Biochemist: The target is a gammaproteobacterial lysozyme: MRNIDTLIIHCSATPPNMDIGVTQIRDWHVNGNGWSDVGYHYVIRRNGSVEQGRPVERSGAHARGHNAASIAACLVGGVDGNQHPVSNFTKAQWSSLSALVDEILQDHGPLRVIGHRDVDPGKSCPCFDVGAWHGQA

The starting binder is a nanobody, numbered sequentially along its chain: QVQLQESGGGLVQPGGSLRLSCAASGDIRKFMMLGWYRQSPGKQRELVATIFTGGGTFHVYSVKGRFTISRENAKNAWYLQMNSLKPEDTGVYYCHAARYGYDSSWGQGTQVTVSS

Folding the sequences together gives this model.
Amino acid sequence: MRNIDTLIIHCSATPPNMDIGVTQIRDWHVNGNGWSDVGYHYVIRRNGSVEQGRPVERSGAHARGHNAASIAACLVGGVDGNQHPVSNFTKAQWSSLSALVDEILQDHGPLRVIGHRDVDPGKSCPCFDVGAWHGQA
Amino acid sequence: QVQLQESGGGLVQPGGSLRLSCAASGDIRKFMMLGWYRQSPGKQRELVATIFTGGGTFHVYSVKGRFTISRENAKNAWYLQMNSLKPEDTGVYYCHAARYGYDSSWGQGTQVTVSS
């Protein structure tokens, strides 16, 4: 198992009525970017379903310079109908994110739980303050 | 960046059909998502349909079975075939292309009016 020290939360930057999952995101990454697989390890659909992406034992492709030591989870959503960043995740997604984070921390021990924007200045992804969210829970 | 121009809007009776076209000034294969949005009177702009790089499509529930998105890479264009039109489909339709997250381009919009 690669050494993992960080869990990085992303969003798909898609509007709330675009009910997609790992299949569509894999299409973007494989057919659009030419990657070998989807870049995220987990995808959380609008209905809260948690779908597995790339196997956790493999490095993701989601944050340049941070892939080797991180797990990535992606919330579907994060923009409004005008493509402006917004925290618009559903109650089911928040519940599933919380449960997924707890499971990952149980499986891998303490990890730094942060958002994409915490390691990439200029990004809005995942459109909320992950550290504040996780510390409050 | 890439400029987008819609065409094919107009006035149509309920039950009728229209075909919207979006022409891009550059190579559409670089975009992850090509889409159509609409803004109905008194509402916010909302997604109608998206076609992805690999050819997969997504249509919102209210248009599923009636509208079909398609793309033509050789012409740098994508389309929305709208059948069985209803008055609630009335609005300004915008084409949209996105590479990643917030890196996107919009068309100017074309009016679609469905009324007797």

Where does it sit?

Structural biologist: It covers the target's loop from Ala13 to Asp19, the helix around Trp28, and the loop around Gln83, using all three CDRs and several framework residues. Every structure and binding effect here is computed, not measured. Each mutant is compared with the template, the best design so far.

Biochemist: Is the G54L, Y100F mutant a stronger or weaker binder than the start?

Structural biologist: Far weaker, by prediction. In the template, CDR2's Gly54 makes a backbone hydrogen bond to target Asp27, while CDR3's Tyr100 only grazes target Asn33. The mutant has no reliable pose, so neither substitution can be singled out.

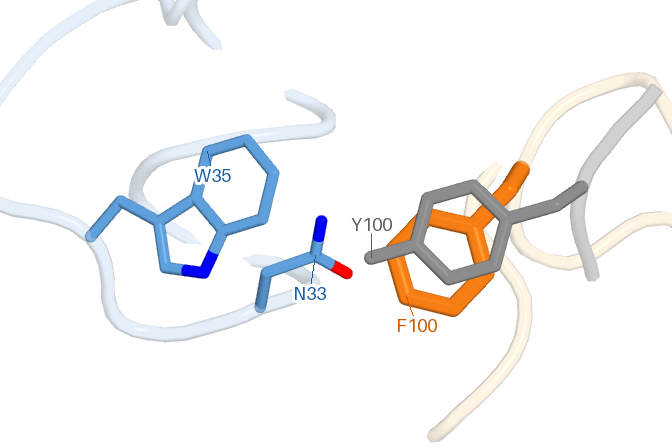
Y100F near target Asn33 and Trp35, with the old side chain gray, the new one orange and target residues blue. The close-ups each come from a single predicted structure, whose polar contacts are dashed; the text follows the consensus of the predictions, so the two can differ.

Biochemist: Do T50K and Y102H give better affinity?

Structural biologist: No, much poorer predicted affinity. CDR2's Thr50 rests on target Met18, and CDR3's Tyr102 on target Ala13 and Val79. Charged or more polar replacements may suit these nonpolar partners badly, though the mutant cannot be placed confidently.

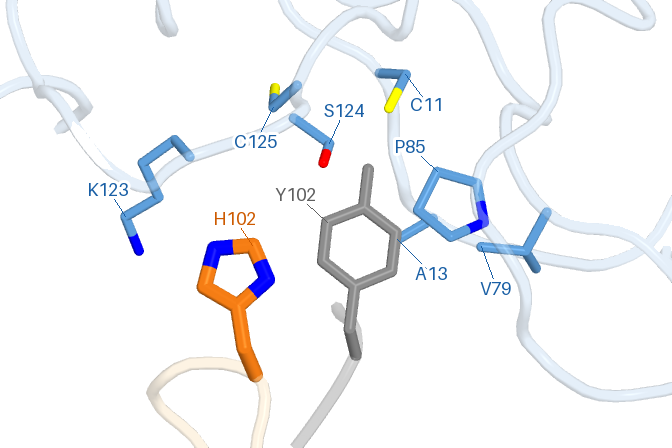
Y102H overlaid on the template's pose, near target Ala13, Val79 and Cys125.

Biochemist: How do M32Y and S104Y affect binding?

Structural biologist: Predicted binding is essentially unaltered. In CDR1, Tyr32 keeps methionine's contact with target Trp28 but loses Asn33. In CDR3, Tyr104 lies against target Gln83, which serine only brushes. Gain and loss may cancel, and the template stays.

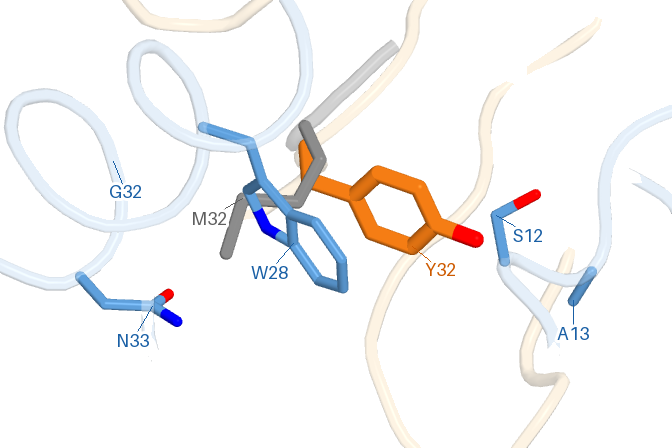
M32Y beside target Trp28 and Asn33.

Biochemist: Is F52L alone stronger or weaker?

Structural biologist: Weaker, as modelled. Leucine keeps this CDR2 position's contact with target Gln24, but binder Tyr37 loses target Pro15 and binder Tyr102 loses target Val79. Removing the ring may subtly change how the nanobody sits.

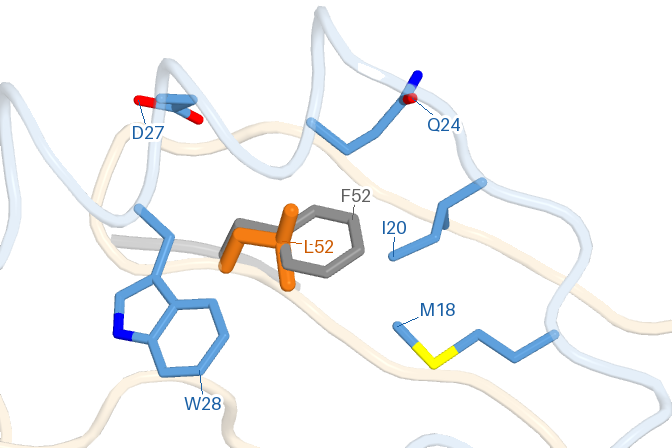
F52L among target Met18, Gln24 and Trp28.

Biochemist: Does F52Y with G54A improve affinity?

Structural biologist: No, computed affinity is far poorer, with no dependable pose. The binder gains a hydroxyl on the ring facing target Gln24 and a methyl at the glycine bonded to target Asp27. Either could crowd the helix.

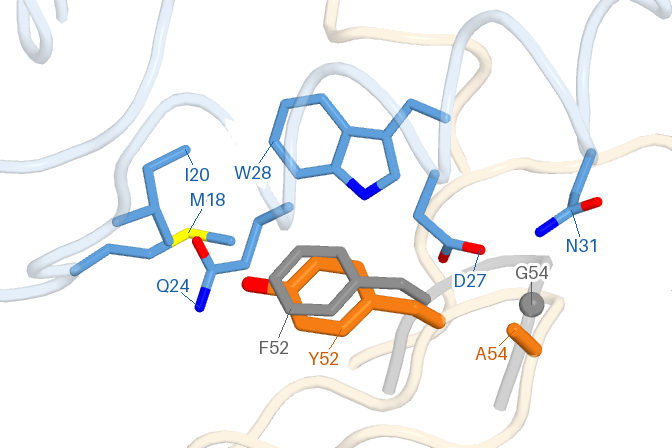
F52Y and G54A near target Gln24, Asp27 and Asn31.

Biochemist: What is the effect of F52V with G101F?

Structural biologist: Neutral, in the prediction. Binder Val52 meets target Trp28 instead of Gln24, and CDR3's Phe101 reaches target Ser12 and Ala13, where glycine has no steady partner. Binder Leu47 gains a backbone hydrogen bond to target Asn17, but binder Met32, Tyr37 and Thr53 lose packing, perhaps offsetting the gains. Neither substitution is kept.

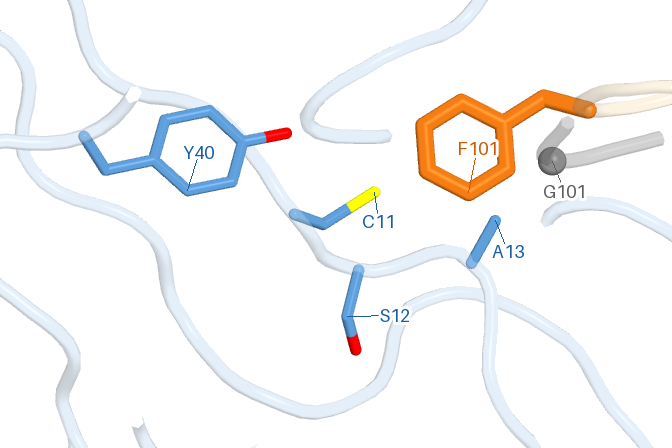
G101F beside target Ser12 and Ala13.

Biochemist: Is the F52Y, F58A mutant stronger or weaker?

Structural biologist: Much weaker, the prediction says, and its placement is uncertain. CDR2's Phe58 spreads across target Asn17, Met18 and Asp19, a surface alanine is probably too small to cover. F52Y may also contribute.

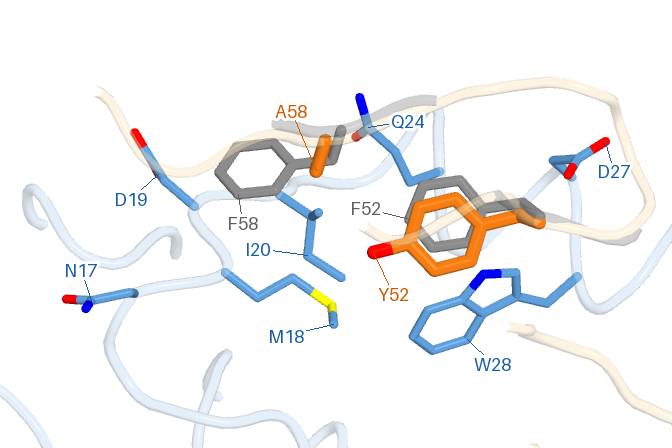
F52Y and F58A overlaid on the template's pose, near target Asn17, Met18, Asp19 and Gln24.

Biochemist: Does F52L with G101P give better affinity?

Structural biologist: No, about equal predicted affinity, so the template stands. Binder Leu52 touches target Asp27 and Trp28 as well as Gln24, Pro101 reaches target Ala13, and binder Met32 gains a backbone hydrogen bond to target Trp28. Since F52L alone fares worse, proline appears to compensate.

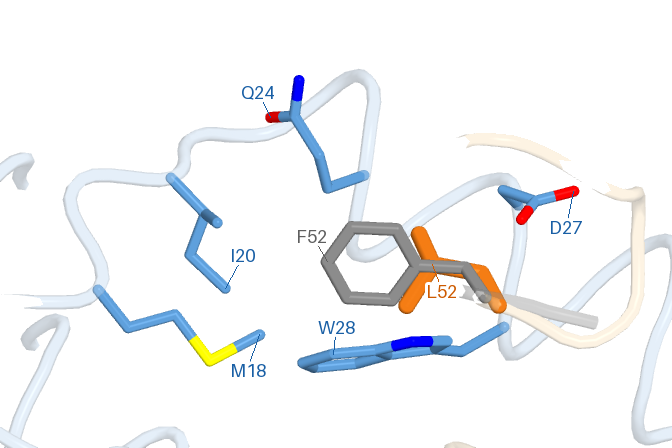
F52L beside target Gln24, Asp27 and Trp28.

Biochemist: How would you characterise F58E with S104Q?

Structural biologist: Strongly unfavourable: modelled binding suffers, and no trustworthy pose emerges. Binder Ser104 hardly meets target Gln83, so I suspect position 58, where glutamate removes a broad ring and could put negative charge near target Asp19.

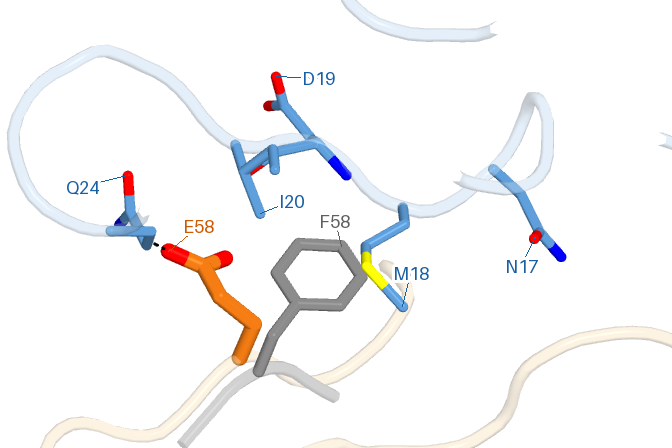
F58E near target Asn17, Met18 and Asp19.

Biochemist: Is the M33L, Y100L mutant stronger or weaker?

Structural biologist: Predicted to be far weaker. CDR1's Met33 nestles among target Thr14, Met18 and Trp28, whereas binder Tyr100 skims target Asn33. Branched leucine may not fit where flexible methionine does, but without a credible pose that remains a guess.

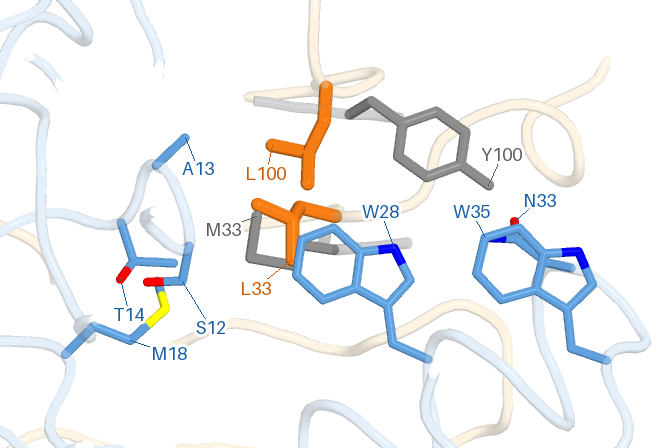
M33L and Y100L near target Thr14, Met18, Trp28 and Asn33.

Biochemist: Do G54H and Y102Q raise affinity?

Structural biologist: No, expected affinity is poorer. Binder His54 leans on target Asn31 instead of bonding to Asp27, and binder Gln102 loses tyrosine's hold on target Ala13 and Val79. Binder Phe52 and Thr53 also lose packing, which new contacts from its Leu47 and Tyr100 apparently cannot repay.

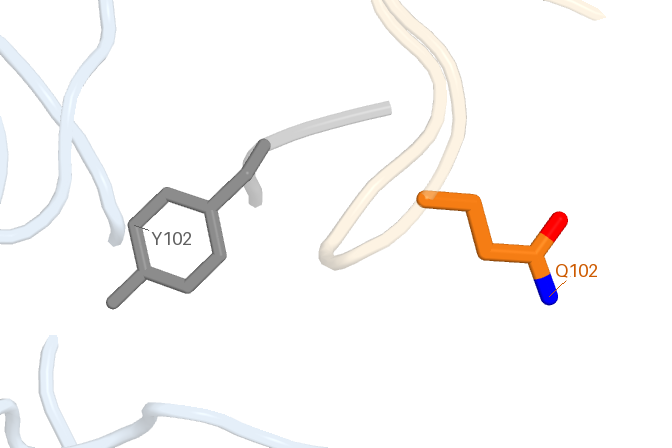
Y102Q, with the template overlaid on the mutant's pose.

Biochemist: What does A98K do to binding?

Structural biologist: It is favourable: predicted binding improves. CDR3's Ala98 has no steady partner, but lysine hydrogen-bonds to the target's Ala13 backbone and Gln83. Its length probably lets the amino group bridge the two loops. Binder Ser104 also settles against target Gln83, though binder Thr53 leaves target Asn31. This mutant becomes the template.

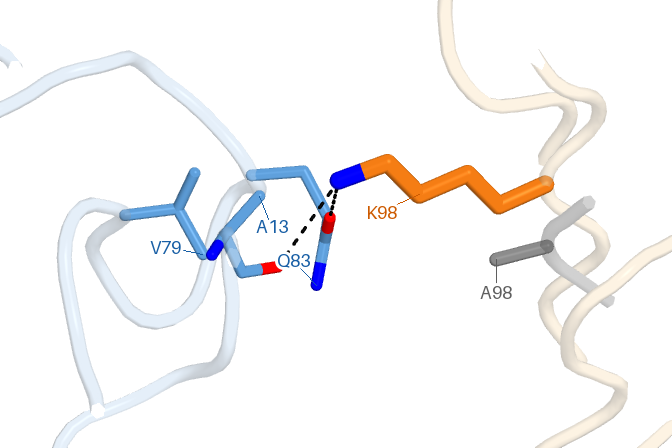
A98K among target Ala13, Val79 and Gln83.

Biochemist: Is the F52M, G54D mutant stronger or weaker than that template?

Structural biologist: Weaker, as computed. Binder Phe52, now resting on target Met18, gives way to a methionine against target Trp28, and binder Phe58 loses target Ile20. Where glycine only brushes target Asp27, binder Asp54 presses a like charge against it, so repulsion is plausible.

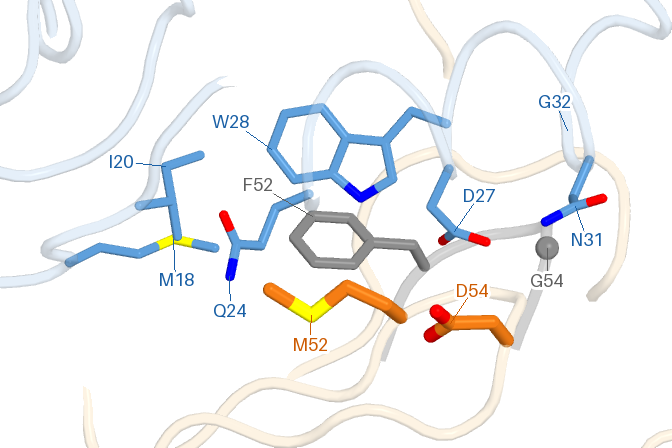
F52M and G54D near target Met18, Asp27 and Trp28.

Biochemist: Do M32G and T53A give better affinity?

Structural biologist: Yes, better predicted affinity. Binder Gly32 gives up most of methionine's contact with target Trp28, and CDR2's position 53 moves from target Gly32 to Asn31. Binder Phe52 now meets target Asp27, binder Gly54 regains its backbone bond there, and framework Arg45 hydrogen-bonds to target Asn82. Smaller side chains may allow closer seating, though neither substitution is isolated. Both join the template.

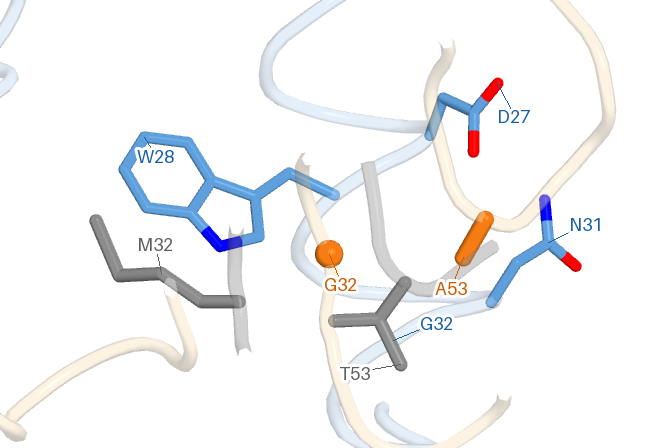
M32G and T53A near target Trp28, Asn31 and Gly32.

Biochemist: What is the effect of A53D with G54Y?

Structural biologist: Very unfavourable for modelled binding. The nanobody leaves target Asn31 and Asp27 for a different pose, where its Asp53 forms a salt bridge with target Arg112 and its Tyr54 meets target Val113, Gly131 and His134. The original site may not accommodate the added charge and bulk.

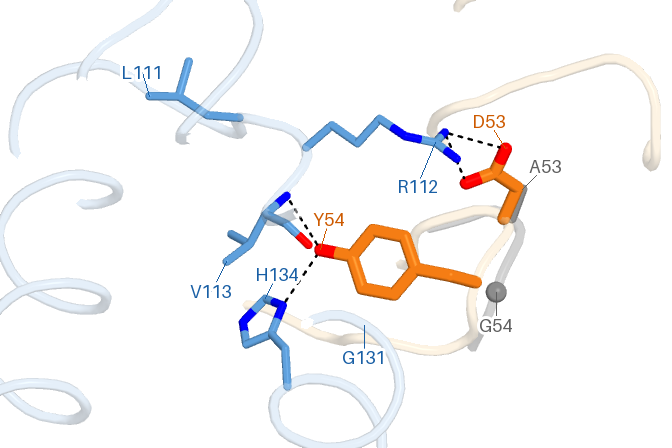
A53D and G54Y near target Arg112, Val113 and His134, with the template overlaid on the mutant's pose.

Biochemist: Is the F58Y, G101A mutant stronger or weaker?

Structural biologist: Stronger, by prediction, and both substitutions are kept. Binder Tyr58 still covers target Met18, Asp19 and Ile20, and adds hydrogen bonds to the target backbone at Asn17 and Asp19. Binder Ala101 just grazes target Ala13 and Trp28. Nearby, binder Arg99 gains a backbone hydrogen bond to target Trp28, while binder Tyr100 loses target Trp35. The new hydroxyl is a plausible explanation, but alanine may contribute.

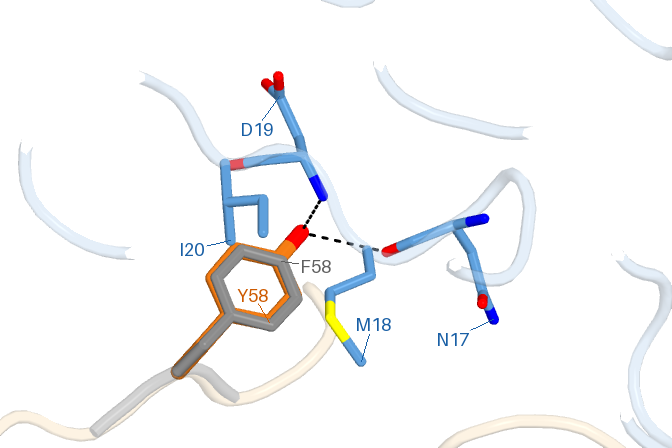
F58Y beside target Asn17, Met18, Asp19 and Ile20.

Biochemist: Which design is best overall?

Structural biologist: The one carrying M32G, T53A, F58Y, A98K and G101A: QVQLQESGGGLVQPGGSLRLSCAASGDIRKFGMLGWYRQSPGKQRELVATIFAGGGTYHVYSVKGRFTISRENAKNAWYLQMNSLKPEDTGVYYCHAKRYAYDSSWGQGTQVTVSS

It is predicted to bind far better than the start, with a confidently modelled interface.

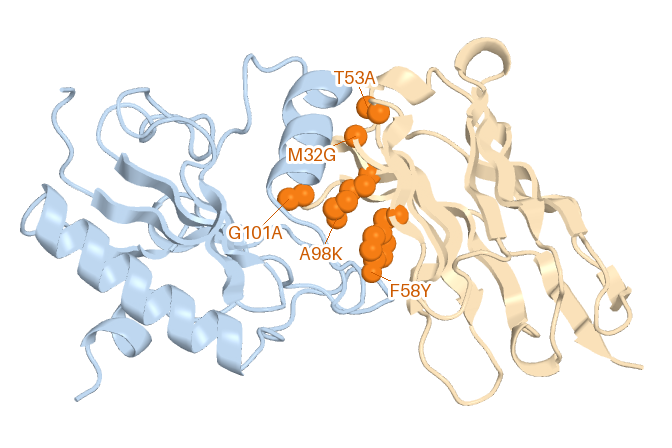
The final complex, with the target pale blue, the binder pale orange and side chains that differ from the start as orange spheres.

Biochemist: What does this target want from a binder?

Structural biologist: The predictions favour nonpolar packing around target Met18, supplied by binder Met33, Leu47, Thr50 and an aromatic ring at 58. They also favour polar groups that reach the target's backbone, as binder Tyr58 and Lys98 do. Lys98 also joins framework Tyr37, Arg45 and Trp106 in holding the target's Gln83 loop, while binder Tyr102 covers target Ala13.

Against the helix, they favour small binder residues at 32 and 53, taken together, with glycine at 54 and phenylalanine at 52. Leucine or valine at 52 breaks even only alongside a substitution at 101.

They disfavour replacing binder Gly54, Met33, Tyr100 or Tyr102, removing the ring at 58, and placing lysine at 50 or tyrosine at 52. Those warnings all come from paired substitutions, so each one's share is uncertain.